# Reshaping a helical minibinder for a Par3/HAL N-terminal domain

A tryptophan, with its broad aromatic ring and hydrogen-bonding NH, stood on a helix in the binding site of the target, a eukaryotic Par3/HAL N-terminal domain-containing protein. Facing it was a 67-residue minibinder that made contact mainly through two helices.

Target sequence: MKINVHLKEKTFSVSCGSGEQRVIWLAHVALARYDNNFGLELGVPKGLKTDDGEALDPEGIIHEVLEDGQHVWVVLKGFEVNPIKVSNN

Starting binder: QRPTSYELREYIREEQDTIAESKRLIKNNPKDYELVSALRDVIKRNKLQVVILKRMLPEVLAEDAAN

In silico complex, binder last:
């Protein structure tokens, strides 16, 4: 099962397996893959919404509330972080 | 938009809960390589974010004391 996760200007096709994770886990994947700094400057996710703007329950189970190939949009918590530089050095 | 120290502790817990969720799913789905890749990416990111959030906590408390 794959979900199309939108974070800012980017879209990620996320493999969920059988979709047993919480919906909010999808946002963490998109953040981890967003840039070379693991999305750390973006802070923490608040939740996800559907294309009609309806907020999903972040604690909802993926396969119970989403269908394969569905599109969702990450909503971020509104605070600023000052991440340290993170590299594979 | 500065979070309170209470909110920071809650954010840290949420990041850690997602780490635990991802580790459990790797253990239960070790042959689903695309899923495992995503789960490992989340674990790596969230461990780093926990460090950053924990570092913010004393700064938020010090800034509150200065006001």
């Amino acid at each position: 099962m794959k979900i199309n996760v939108h974070l800012k200007e980017k879209t990620f096709s996320v493999s969920c397996g059988s979709g047993e994770q919480r919906v909010i886990w999808l946002a963490h994947v998109a953040l981890a893959r967003y840039d070379n700094n693991f999305g750390l400057e973006l802070g923490v996710p608040k939740g996800l919404k559907t294309d009609d703007g309806e907020a999903l329950d972040p604690e909802g189970i993926i396969h119970e509330v989403l269908e394969d190939g569905q599109h969702v949009w990450v909503v971020l918590k509104g605070f600023e972080v000052n991440p340290i530089k993170v590299s594979n050095n | 938009q500065r979070p309170t120290s209470y909110e920071l502790r809650e954010y840290i817990r949420e990041e850690q809960d997602t780490i635990a969720e991802s580790k459990r799913l790797i253990k239960n789905n070790p042959k689903d390589y695309e899923l495992v890749s995503a789960l490992r990416d989340v674990i790596k990111r969230n461990k780093l974010q926990v460090v950053i959030l924990k570092r913010m906590l004393p700064e938020v408390l010090a800034e509150d004391a200065a006001n």

All structures and outcomes here came from computational prediction, and none was measured in a laboratory. Each mutant carried swaps in the binder and was compared with the best design so far.

## Thr18Ser + Ser37Pro + Leu39Phe

Predicted affinity fell. On the binder's first helix, Ser18 still touched target His28 but lost threonine's hydrogen bond to target Arg22. On the second, Phe39 reached target Gln21 as well as Trp25, while Pro37 made no lasting contact. Proline lacks the backbone NH that a helix uses, so it may have added strain.

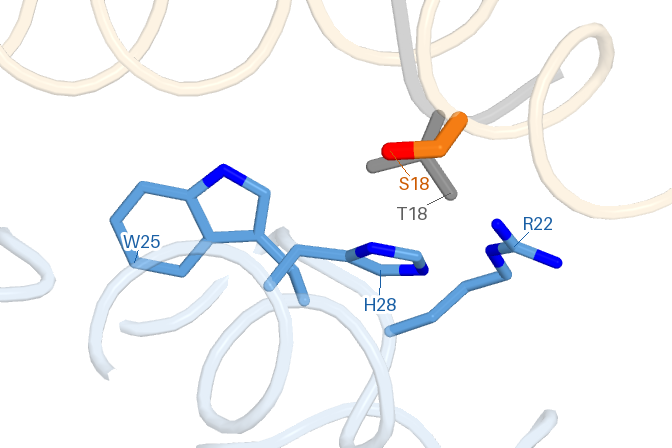
Thr18Ser near target Arg22, Trp25 and His28, with the old side chain gray, the new one orange and target residues blue. In every panel, a dashed line is a polar contact in that particular model; some don't hold up in repeat predictions, and the text doesn't count them.

## Glu21Lys + Glu34Gln + Leu53Met

This mutant brought a steep fall in predicted affinity. Binder Glu21 had formed a salt bridge with target Arg22, and lysine put a like charge there instead. Neutral Gln34 gave up another salt bridge, to target Lys2, and Met53 shifted from target Phe79 to Val44. Breaking the charge pairs was the likeliest cause.

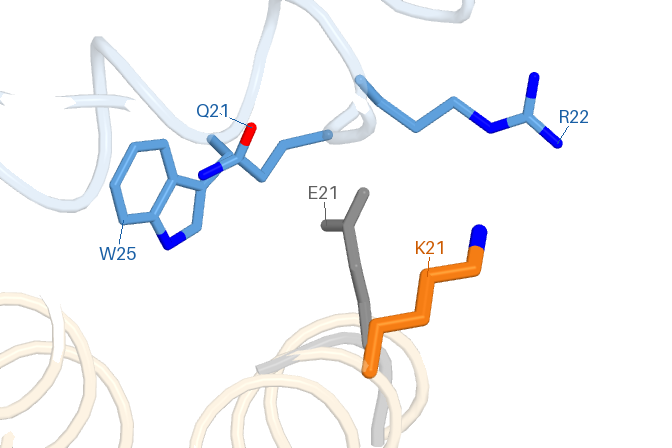
Glu21Lys beside target Gln21, Arg22 and Trp25.

## Arg2Lys + Gln49Met + Asp64Glu

Predicted affinity rose, and this mutant became the best design so far. Gln49, on the binder's second helix, had hydrogen-bonded to the backbone of target Leu40 and Gly43. Methionine instead lay against both residues and Val44, suggesting that a flexible nonpolar chain suited this patch. Binder positions 2 and 64 made no lasting contact before or after, although the three swaps were not tested separately.

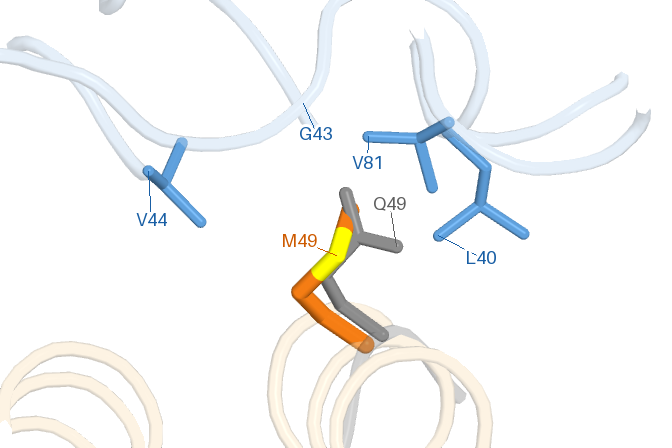
Gln49Met among target Leu40, Gly43, Val44 and Val81.

## Asn29His + Leu39Ala

The pair raised predicted affinity and was carried forward. In the loop between the binder's helices, Asn29 had been idle, whereas His29 rested against target Glu20 and hydrogen-bonded to it. Ala39 only grazed target Trp25, where leucine had pressed against it, but binder Glu21 and Leu25 now met that ring. The smaller residue may have let the first helix settle closer.

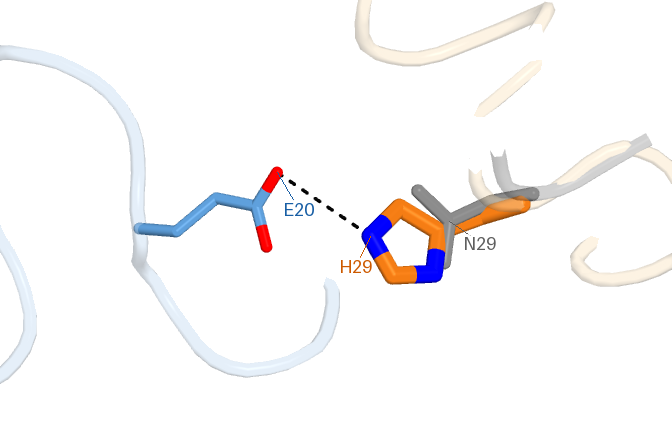
Asn29His beside target Glu20.

## Glu15Trp + Leu25Met

Predicted affinity dropped sharply. Binder Glu15 had touched target Val44, and tryptophan added His28 and Pro45. Farther along the first helix, Met25 kept target Gln21 but lost leucine's contacts with Glu20 and Trp25. Binder Tyr11 also left target Lys77, so the bulky ring may have displaced the helix.

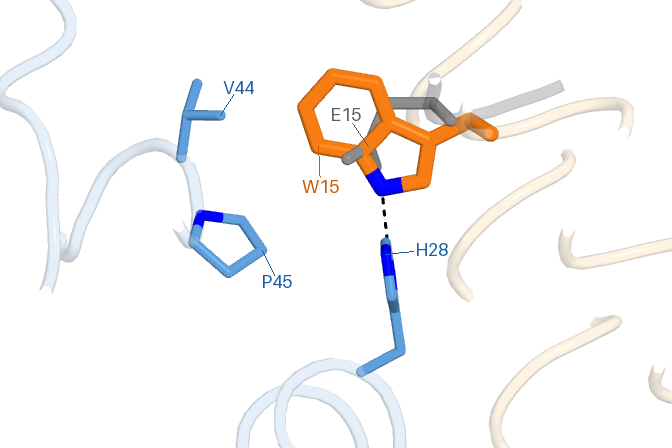
Glu15Trp near target His28, Val44 and Pro45.

## Glu15Pro + Asp32Gly

A large fall in predicted affinity followed. Pro15 scarcely reached target Val44, and binder Tyr11 lost that residue too. In the binder's loop, Gly32 gave up aspartate's faint contact with target Gly17. Proline could have bent the first helix and glycine loosened the loop.

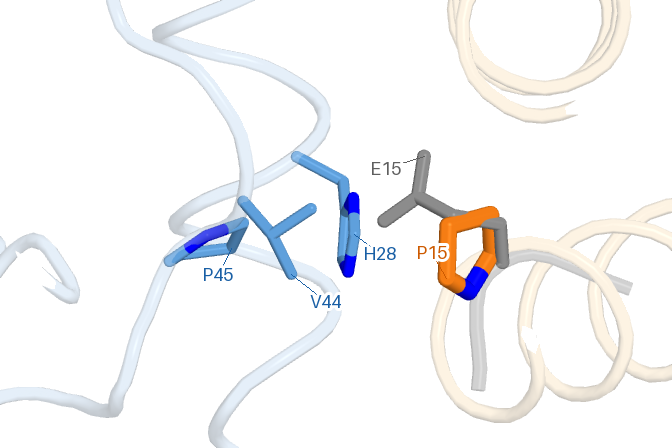
Glu15Pro near target His28, Val44 and Pro45.

## Glu21His + Val42Ile

Here predicted affinity declined. Ile42, on the binder's second helix, kept valine's contacts with target His28 and Val29 and added Trp25. His21, however, lost both the salt bridge and the backbone hydrogen bond to target Arg22, and binder His29 left target Glu20. The extra nonpolar contact apparently could not offset these polar losses.

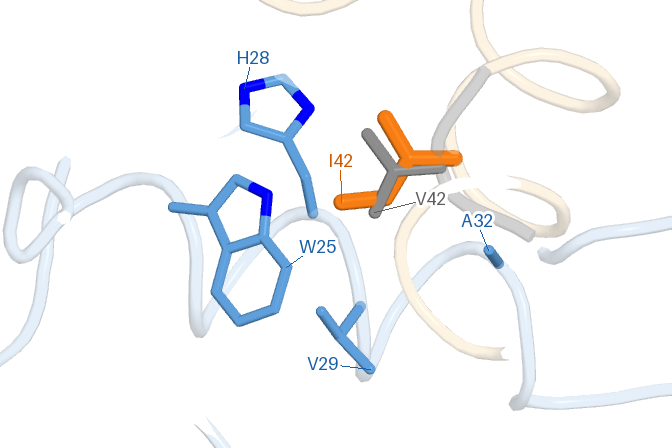
Val42Ile among target Trp25, His28, Val29 and Ala32.

## Glu14Leu + Arg45His

The swaps lowered predicted affinity. Arg45, on the binder's second helix, had lain along target Leu31, Ala32 and Phe38 while hydrogen-bonding to the backbone of Phe38, Gly39 and Gly43. The shorter histidine kept the bond to Phe38 but reached neither glycine. Binder position 14 had no lasting contact in either form, which pointed toward the loss of arginine.

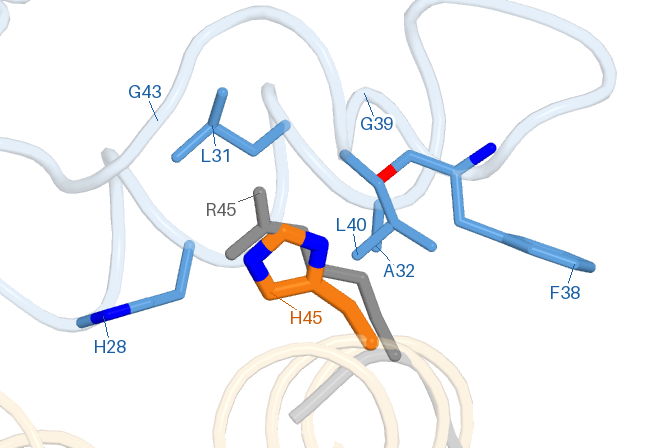
Arg45His near target Leu31, Ala32, Phe38, Gly39 and Gly43.

## Asp41Met + Val42Phe + Met56Val

With these three second-helix swaps, predicted affinity fell steeply. Met41 traded a salt bridge with target Arg33 for packing against Ala32, Arg33 and Phe38, and Val56 lost methionine's hold on target Phe79. Phe42 added target Trp25, but binder Thr18 left target Arg22 and His28, perhaps because the ring crowded the first helix.

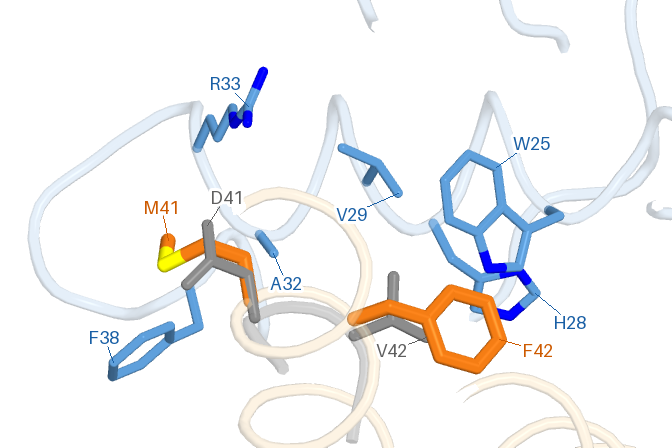
Val42Phe and Asp41Met near target Trp25, His28, Val29, Ala32, Arg33 and Phe38.

## Pro3Ile + Glu14Asp + Leu25Ala

Predicted affinity held about level, and the mutant was not kept. Ile3 touched target Phe79 as proline had, and Asp14, like glutamate, made no lasting contact. Ala25 gave up leucine's packing on target Glu20 and Trp25 and only brushed Gln21, suggesting that those contacts were dispensable.

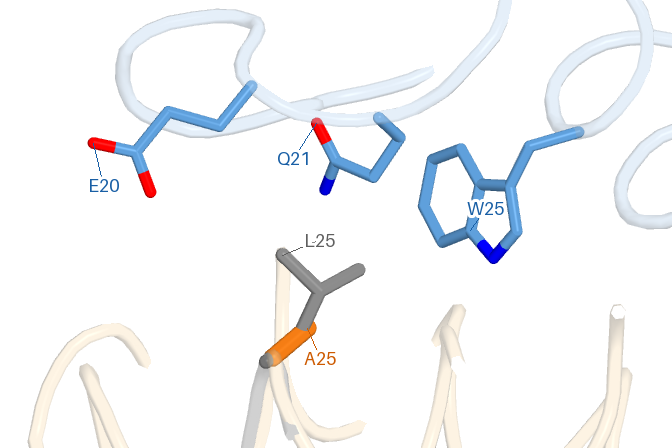
Leu25Ala near target Glu20, Gln21 and Trp25.

## Thr18Asn + Arg45Trp

The result was a sharp fall in predicted affinity. Asn18 kept the hydrogen bond to target Arg22 and added one to His28. Trp45 spread onto target His28 and Pro45 but, like histidine, lost the backbone bonds to Gly39 and Gly43. Binder Tyr11 and Glu15 both left target Val44. A broad ring seemed a poor substitute for arginine's long reach and hydrogen-bond donors.

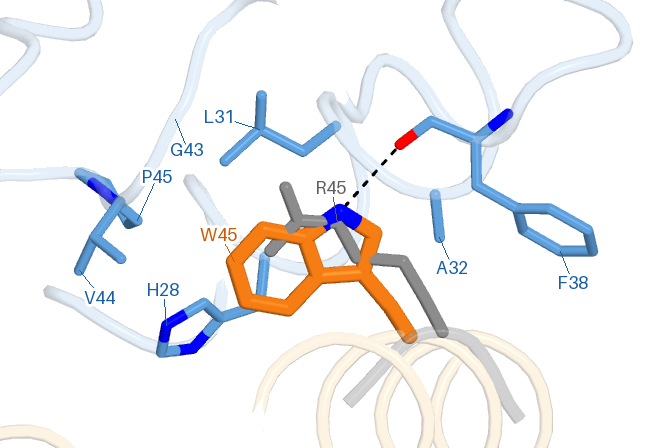
Arg45Trp among target His28, Leu31, Ala32, Phe38, Gly43 and Pro45.

## Asp32Glu + Ala39Ser

Little changed in predicted affinity, so the best design so far stood. In the binder's loop, Glu32 skimmed target Ser18 as well as Gly17, and Ser39 grazed target Trp25 just as alanine had. Both swaps were conservative and seemed tolerated, although binder Glu34 lost its salt bridge to target Lys2.

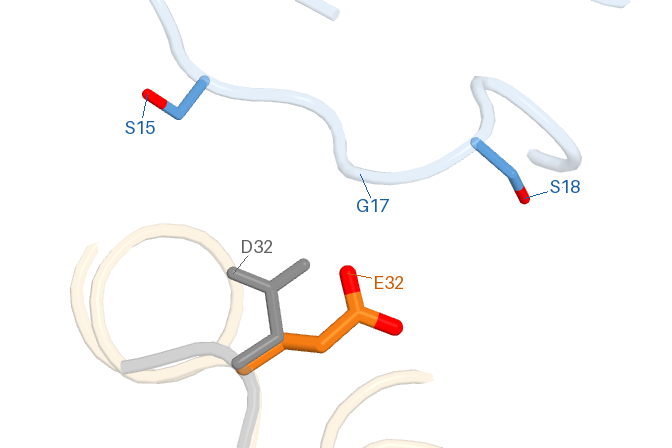
Asp32Glu near target Ser15, Gly17 and Ser18.

## Gln1Met + Ala39Arg

Predicted affinity fell a long way. Met1, like glutamine, only brushed the target around Phe79, and Arg39 made no more contact with target Trp25 than alanine had. Yet binder Leu25 and His29 both lost target Glu20. The long, charged arginine may have disturbed that end of the binder, but the local contacts did not explain so large a fall.

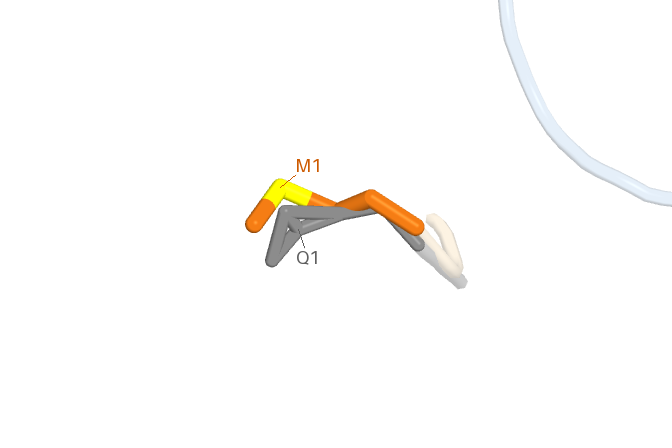
Gln1Met, with no target residue close enough to be drawn.

## Ala39Glu + Val42Asn

This pair cut predicted affinity severely. Glu39 gained packing and a hydrogen bond with target Trp25, while Asn42 kept valine's contacts with target His28 and Val29. However, binder Thr18 and Glu21 lost hydrogen bonds to target Arg22. Burying polar groups against this largely nonpolar face was probably costly and may have shifted the first helix.

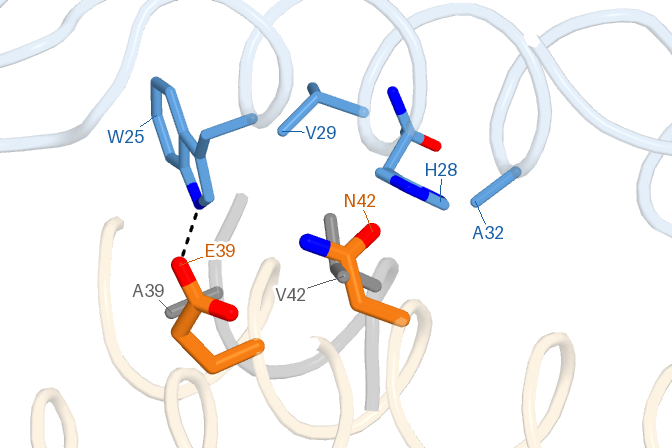
Val42Asn and Ala39Glu near target Trp25, His28, Val29 and Ala32.

## Ala38Val + Arg45Glu + Asn46Ala

Predicted affinity went down. Val38 added target Arg33 to alanine's contacts with Trp25 and Val29. Glu45 preserved the packing on target Leu31, Ala32 and Phe38 but lost all of arginine's backbone bonds, since a carboxylate cannot donate hydrogen bonds to carbonyls. Ala46 also gave up the bond to target His28, so either loss could have contributed.

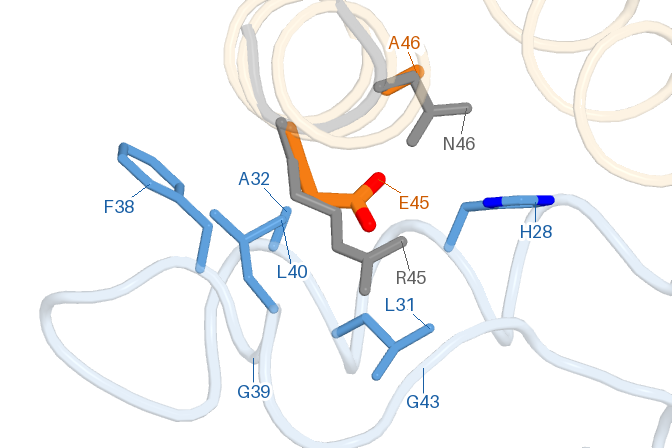
Arg45Glu and Asn46Ala near target His28, Leu31, Ala32, Phe38, Gly39 and Gly43.

## Gln1Val + Glu21Trp

The mutant showed a fall in predicted affinity. Binder position 1 remained at the fringe, near target Phe79. Trp21 hardly touched target Arg22, forfeiting glutamate's salt bridge, backbone bond and packing, and binder Thr18 lost its bond to the same arginine. As with lysine and histidine, removing the acid was the probable cause.

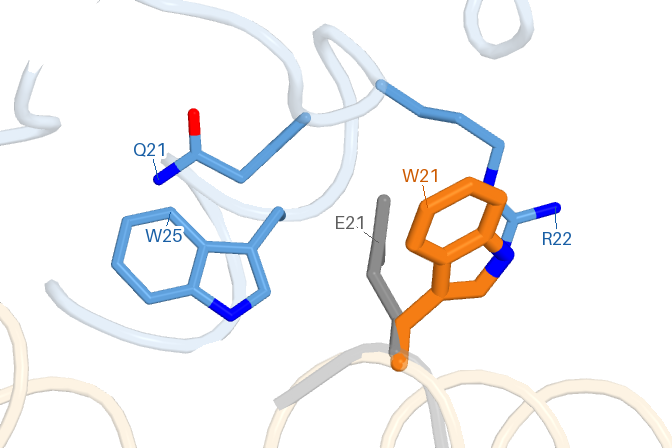
Glu21Trp near target Gln21, Arg22 and Trp25.

## The final design

The best design overall carried Arg2Lys + Asn29His + Leu39Ala + Gln49Met + Asp64Glu. Its predicted affinity was far above that of the starting binder, and its interface was modelled with confidence.

Final binder: QKPTSYELREYIREEQDTIAESKRLIKNHPKDYELVSAARDVIKRNKLMVVILKRMLPEVLAEEAAN

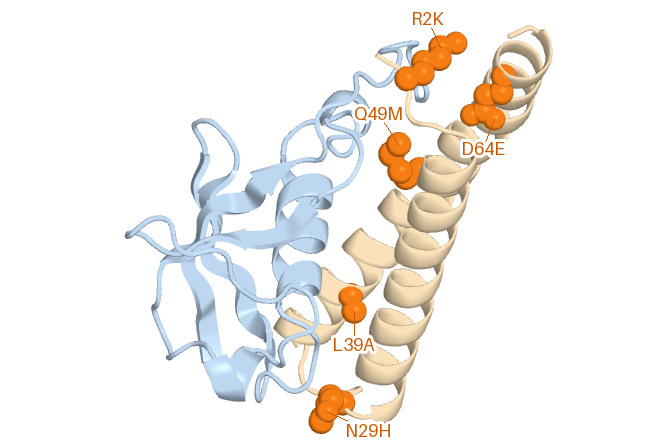
The final complex, with the target pale blue, the binder pale orange and side chains that differ from the start as orange spheres.

## What this target wants from a binder

Because swaps always came in groups, these preferences were inferences. The predictions favored glutamate at binder position 21 and a hydrogen-bonding residue such as threonine at 18, both facing target Arg22. They also favored arginine at 45, reaching the backbone of target Phe38, Gly39 and Gly43. Binder Asp41 paired with target Arg33, Asn46 with His28, and His29 with Glu20.

Around target Trp25, His28 and Val29, the predictions favored compact residues: alanine or serine at binder position 39 and valine at 42. Methionine suited position 49, beside target Leu40 and Val44, while binder Tyr11, Leu53 and Met56 covered target Phe79. Binder positions 3, 14, 25 and 32 tolerated some change.

The swaps to avoid were those that removed the acid at 21 or the arginine at 45, placed long charged chains at 39, or put proline within a helix. Large aromatic rings at 15, 42 and 45 gained contacts locally, but each came with losses elsewhere and lower predicted affinity.